# Side-chain swaps in a nanobody against a reductase C-terminal domain protein

The starting design is a 125-residue nanobody (VHH) that sits with all three CDRs against a reductase C-terminal domain-containing protein from Alphaproteobacteria. The target sequence may be just one domain of that protein. Every structure and binding effect here is a computer prediction, not a bench measurement.

Target: MQSSYKPYPWFWSDQFDVKLQIAGLNNGYDQTLVRKGAREGGQSVWYFKKGTLIAVDAMNDATSYLIASRLIRNKVSPSAEIVVDSNYNLKSLLN

Starting nanobody: QVQLQESGGGLVQAGGSLRLSCAASGRTFSVRIMGWFRKAPGKEREFVAAIILPFDITYYADSVKGRFAFSRDNAKNTVYLQMNSLKPEDTAVYYCVAAFGVKYSPRYPDAYDYWGQGTQVTVSS

The predicted pose of the binder on its target:
Amino acid sequence: MQSSYKPYPWFWSDQFDVKLQIAGLNNGYDQTLVRKGAREGGQSVWYFKKGTLIAVDAMNDATSYLIASRLIRNKVSPSAEIVVDSNYNLKSLLN
Amino acid sequence: QVQLQESGGGLVQAGGSLRLSCAASGRTFSVRIMGWFRKAPGKEREFVAAIILPFDITYYADSVKGRFAFSRDNAKNTVYLQMNSLKPEDTAVYYCVAAFGVKYSPRYPDAYDYWGQGTQVTVSS
Repeated sequence: MQSSYKPYPWFWSDQFDVKLQIAGLNNGYDQTLVRKGAREGGQSVWYFKKGTLIAVDAMNDATSYLIASRLIRNKVSPSAEIVVDSNYNLKSLLN
Repeated sequence: QVQLQESGGGLVQAGGSLRLSCAASGRTFSVRIMGWFRKAPGKEREFVAAIILPFDITYYADSVKGRFAFSRDNAKNTVYLQMNSLKPEDTAVYYCVAAFGVKYSPRYPDAYDYWGQGTQVTVSS
């Protein structure tokens, strides 16, 4: 099967937008962490395998999606303490 | 590469309840949306409900809102459809559906790559 992810900002809710953006492939994960987004209703689930960040699912949280995509591409794996701290500026991990 | 197995269908009197189950196997880590469609004789397939994983956001067809409830068991790769206040119009074969990503509205059959075999629900008056 071809491995692919495509961020699709889809709207199909009768009452509000739901945008699901998927970075990476979560196959074989052994840990998940939930992070609250800055926007109301935004959140992300961060998937790790043996301490390595392998995927992120972001709902209404484009910032986390974009940063996580770069972290995965650059093979940077933030600590659990950083991921769950919604006040930590994730952009600082790209410097 | 995802297999879906429905269960819990049967015969029930109007006003009654049934709980459908759908167990997923195979490449379940990649599944991001699961749902239910139904097909009654002489009708096209009809959207019933969907859930977006891992966030558990649910959508329902207007015809079932308030009567049907979607849920899942995180430990078992299983989703459930609790069907209450059943009507003869709910009689159909119910199909569990799944997809790896979200390309189309969950109301459309083309949004789903994997379909179960179906389970018959019959509601007598």

Numbering runs sequentially along each chain, not by an antibody scheme. In the nanobody's CDR1, F29 lies against target N27 and Y29 and makes a backbone hydrogen bond to N26, while R32 forms a salt bridge with target D57. In CDR2, P54, F55 and I57 cover a patch around target V45 and M59. Nanobody I52, Y59, V102 and P106 gather around target W12, and R107 pairs with target D14.

Each variant is built on, and compared with, the working design, meaning the best one so far. All swaps are in the nanobody.

## Variant 1: F29T/I52N/F55V

F29T in CDR1, together with I52N and F55V in CDR2, is predicted to be very damaging. The variant cannot be placed reliably on the target. Each swap removes hydrophobic surface from a contact: F29 by target N27 and Y29, I52 by target W12, and F55 across target L20, Q43 to V45, D57 and M59. That loss is a plausible cause, but the blame cannot be divided.

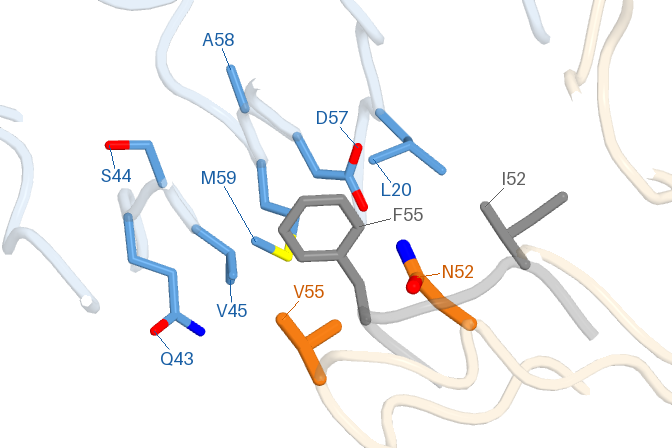
F55V and I52N near target L20, V45, D57 and M59, with old side chains gray, new ones orange and target residues blue. In every panel, a dashed line is a polar contact in that particular model; the text goes by what most predictions agree on, which may be fewer bonds.

## Variant 2: Y104G

Y104G in CDR3 is predicted to be neutral. Neither tyrosine nor glycine keeps a consistent contact with the target, so although the nanobody settles differently, the ring seems to contribute little here. Y104 stays.

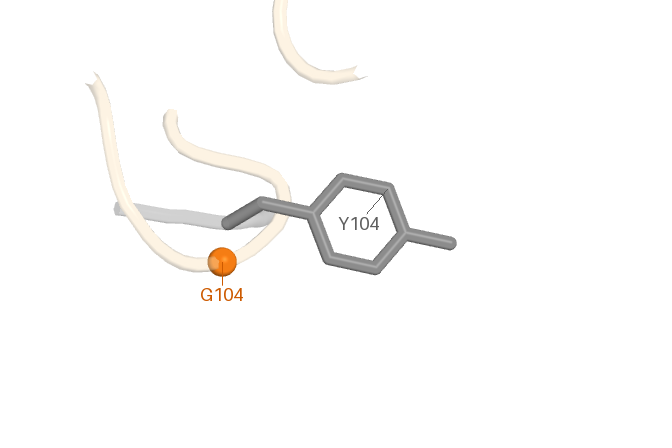
Y104G with the old binder laid onto the new pose, and no target residue close enough to draw.

## Variant 3: R32K

The CDR1 swap R32K ranks worse. Arginine lies along target L20 and I22 while pairing with D57, and with lysine the binding mode becomes uncertain. Lysine keeps the charge but is shorter and has fewer hydrogen-bond donors, which may matter in this arrangement of the loops.

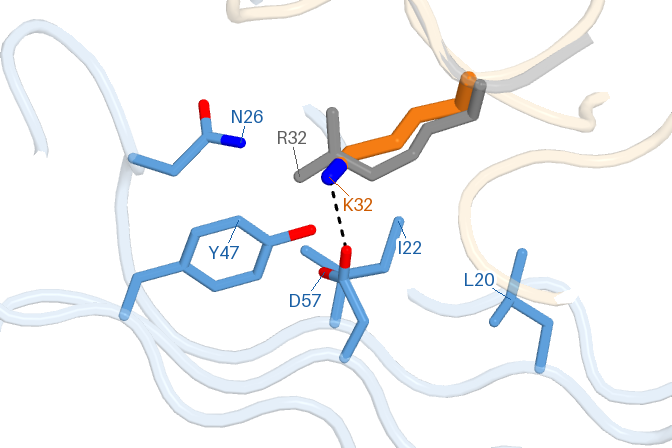
R32K beside target L20, I22, N26, Y47 and D57.

## Variant 4: R32K/K103D

Pairing R32K with K103D in CDR3 comes out far behind in the prediction. Again no dependable complex emerges. The drop is larger than for R32K alone, suggesting that the charge reversal adds a cost, even though K103 has no lasting contact to lose.

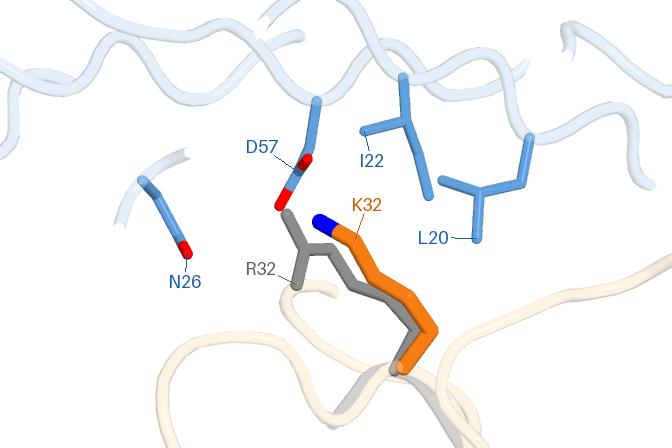
R32K with the variant laid onto the earlier design's pose, near target L20, I22, N26 and D57.

## Variant 5: K103D

On its own, K103D is predicted to be harmful. It too leaves the nanobody's placement uncertain. Since K103 does not consistently touch the target, the contacts don't explain this. The starting design remains the working design.

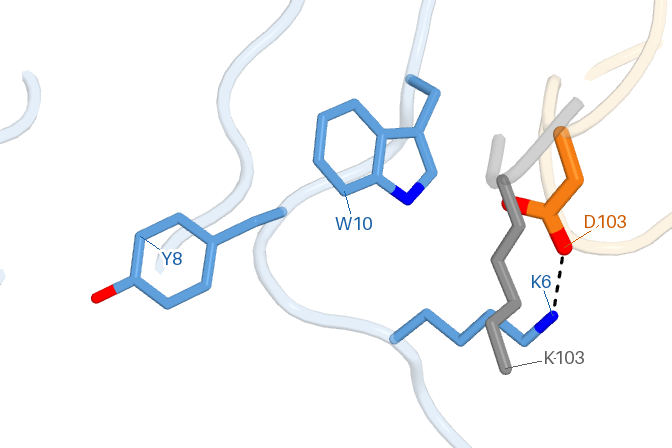
K103D with target K6, Y8 and W10.

## Variant 6: I57K

I57K in CDR2 is predicted to be advantageous. Isoleucine rests against target M59, whereas lysine reaches both M59 and V18 as the nanobody repositions. No salt bridge appears, so the gain may come from the new placement or from lysine's long aliphatic stem, which can lie against nonpolar residues. K57 joins the working design.

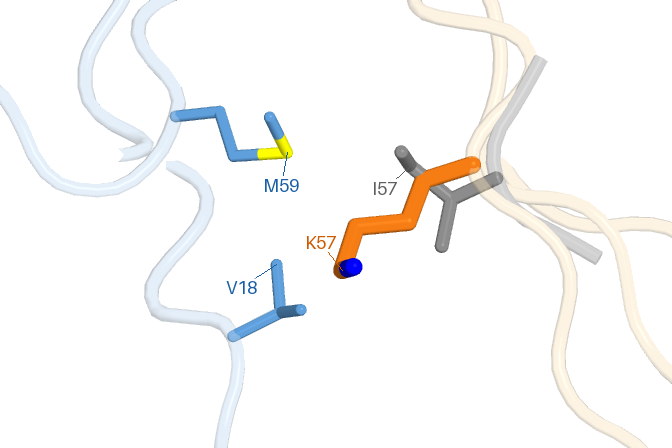
I57K next to target V18 and M59.

## Variant 7: R32K/V102A/P106L

Combining R32K with the CDR3 swaps V102A and P106L ranks better. The nanobody moves again, and K32 keeps arginine's contacts with target L20, I22 and D57, salt bridge included. V102 had no stable contact in the working design, but A102 makes a backbone-to-backbone hydrogen bond with target L20. L106 trades proline's contact with target W12 for F16 and V18, and bonds to the F16 backbone.

Proline lacks a backbone NH and valine is bulky near the main chain, so replacing them could help CDR3 lie along the target's strand. Nanobody I33, framework F47 and I52 also gain contacts with target L20, F16 and M59 respectively, while P54, F55 and K57 give some up. No single swap can take the credit, and all three are carried forward, including the lysine that ranked worse earlier.

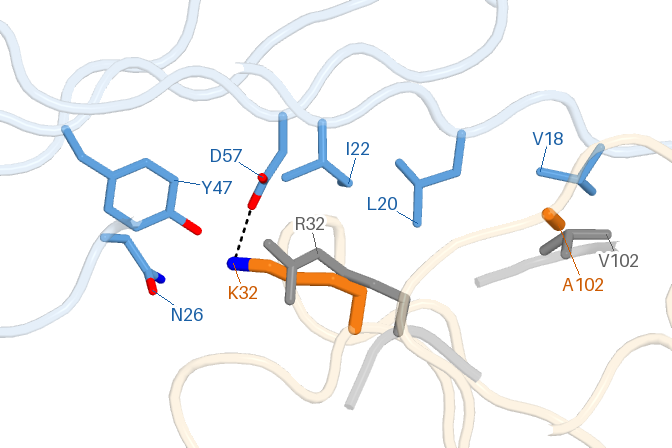
R32K and V102A with target V18, L20, I22 and D57.

## Variant 8: K32S/I33W

The CDR1 pair K32S/I33W is predicted to be strongly deleterious. No trustworthy placement is found. Serine cannot form the salt bridge to target D57, and tryptophan may be too large for the spot where I33 meets target L20. Either could be responsible.

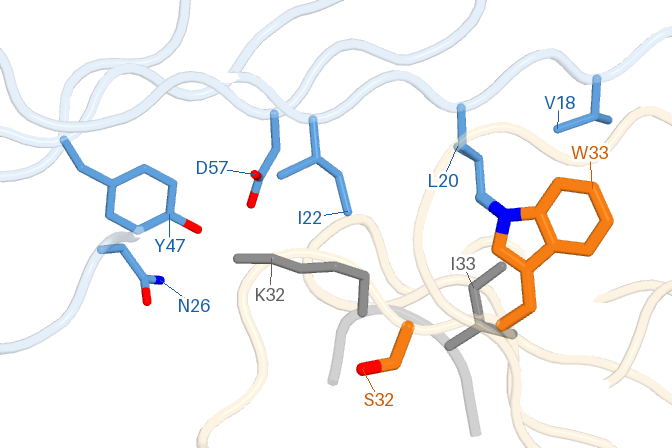
K32S and I33W among target V18, L20, I22 and D57.

## Variant 9: Y104G/D110S

Y104G with D110S, both in CDR3, comes out ahead in the prediction. Tyrosine only grazes target F16, D17 and V18, while glycine makes a backbone-to-backbone hydrogen bond with V18, and nanobody A102 now rests against V18 too. With CDR3 running beside the strand, losing the ring probably lets the main chains come closer. Position 110 stays out of regular contact either way, and its share is unknown. Both swaps are kept.

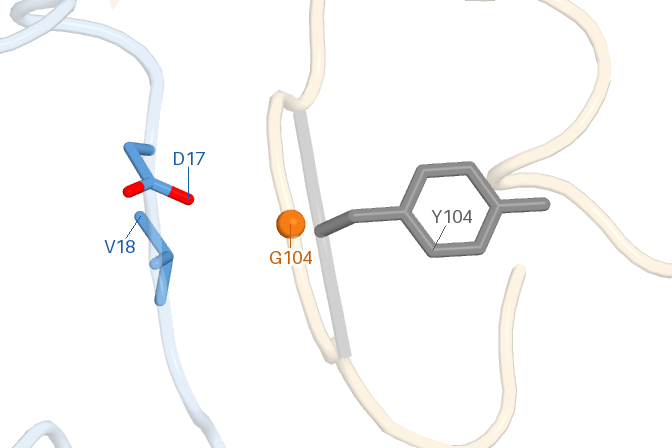
Y104G beside target D17 and V18.

## Variant 10: F100L

F100L in CDR3 is predicted to be tolerated. Both hydrophobic side chains merely brush target I22, so little changes at the interface. The working design keeps F100.

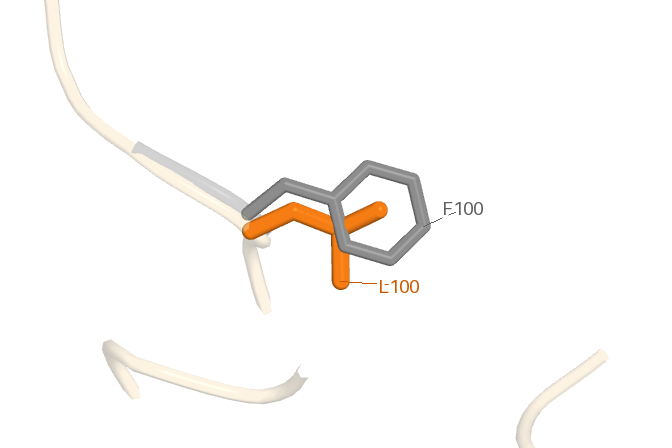
F100L, with no target residue close enough to draw.

## Variant 11: G101S

G101S, also in CDR3, ranks about level with the working design. Glycine skims target L20, and serine skims both L20 and I22, while nanobody I52 loses touch with L20. There seems to be room for a small side chain but no net reward, and the swap is not adopted.

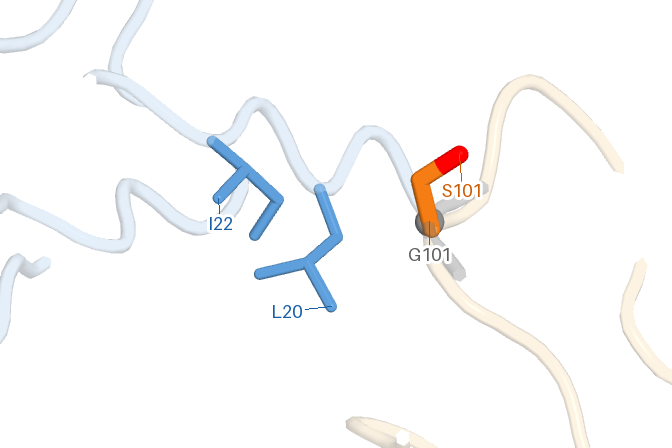
G101S near target L20 and I22.

## Variant 12: I52T/F55W

In CDR2, I52T/F55W ranks far worse. T52 keeps target M59 but loses L20. W55 retains phenylalanine's contacts with target Q43 to V45, D57 and M59, and adds L20. The contacts alone hardly explain so large a drop, though a polar threonine on a hydrophobic patch or a poorly fitting indole might.

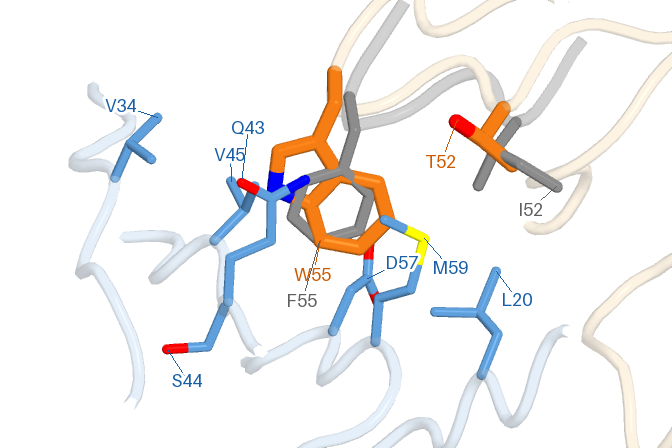
F55W and I52T with target L20, Q43, S44, V45, D57 and M59.

## Variant 13: K32R/L106V

K32R in CDR1 with L106V in CDR3 is predicted to be very harmful. Arginine still pairs with target D57 but misses L20, and V106 loses leucine's hold on target F16 and V18, backbone bond included. As the nanobody shifts, its F47 leaves target F16, its I52 leaves M59, and its A102 loses the bond to L20. The shorter, beta-branched valine is a reasonable suspect, but it is not tested alone.

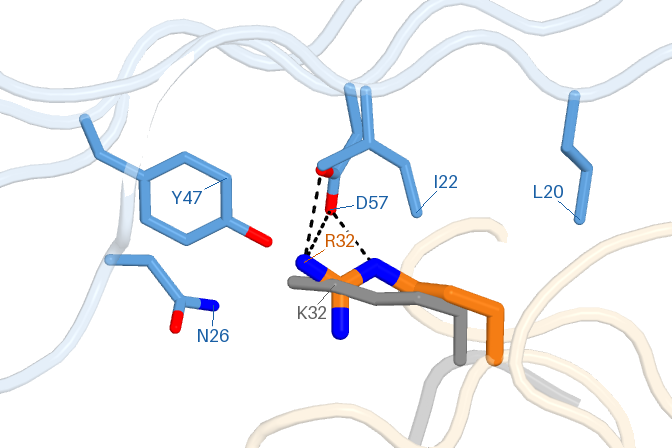
K32R beside target L20, I22, N26, Y47 and D57.

## Variant 14: F100L/K103D

The CDR3 combination F100L/K103D is predicted to be beneficial. L100 still only brushes target I22. K103 had just a glancing contact with target V18, whereas D103 forms a salt bridge with target K19, and nanobody I52 gains V18.

F100L alone was neutral on this same working design, which points to the aspartate. K103D hurt the starting design, so its value probably depends on CDR3 already lying near target K19. Both swaps go forward.

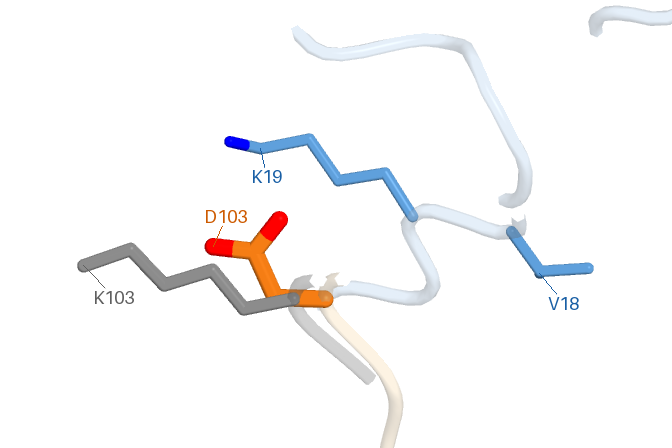
K103D next to target V18 and K19.

## Variant 15: G104Y

Restoring tyrosine with G104Y comes out behind in the prediction. The backbone bond to target V18 gives way to faint contact with F16 and V18. Nanobody I52 also loses V18, and S105 loses its backbone hydrogen bond to target D17. This single swap supports the idea that glycine matters once CDR3 hugs the strand, so G104 stays.

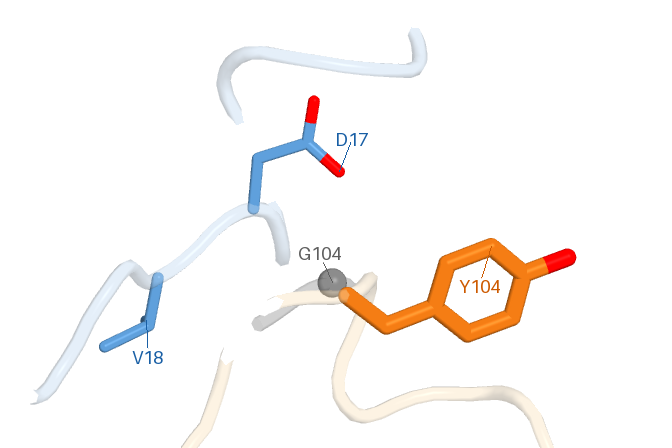
G104Y beside target D17 and V18.

## Variant 16: I52V/A102R

I52V in CDR2 with A102R in CDR3 is predicted to be severely damaging. Both positions lose contact with target V18, although V52 keeps target M59 and R102 keeps the backbone bond to L20. Shortening one side chain and making the other long and charged probably spoils the hydrophobic fit around V18, but their effects are not separated.

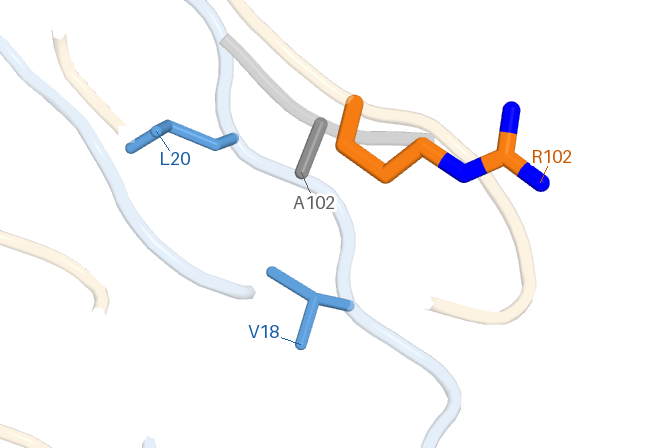
A102R with target V18 and L20.

## The final design

The best design overall is variant 14, which carries R32K/I57K/F100L/V102A/K103D/Y104G/P106L/D110S. It ranks far better than the start, and its interface is predicted with confidence.

Final nanobody: QVQLQESGGGLVQAGGSLRLSCAASGRTFSVKIMGWFRKAPGKEREFVAAIILPFDKTYYADSVKGRFAFSRDNAKNTVYLQMNSLKPEDTAVYYCVAALGADGSLRYPSAYDYWGQGTQVTVSS

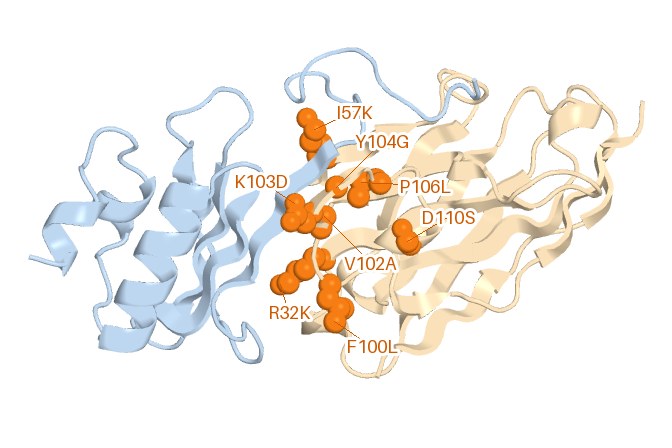
The whole final complex, with the target pale blue, the binder pale orange and side chains that differ from the start as orange spheres.

## What this target wants from a binder

Above all, the predictions favor a CDR3 that pairs main chain to main chain with the target's F16 to L20 stretch: nanobody A102 with L20, G104 with V18 and L106 with F16. That goes with a small residue at 102, glycine at 104 and leucine at 106. Once this pairing is in place, an acidic residue at 103 can meet target K19, while nanobody S105 and R107 engage target D14.

Around that core, the favored design covers target F16, V18, L20, V45 and M59 with nonpolar surface from nanobody I33, F47, I52, P54, F55, Y59 and the stem of K57. A positive residue at 32 pairs with target D57, with lysine in the final arrangement. Positions 100 and 101 accept the modest swaps tried.

The predictions argue against restoring the ring at 104 and, with less certainty because the swaps came in groups, against shrinking 52 or 106, resizing 55, enlarging 33, putting arginine at 102 or removing the charge at 32. Judge each swap in its current setting, since R32K, K103D and Y104G all appear in the final design, yet none is predicted to help the starting one.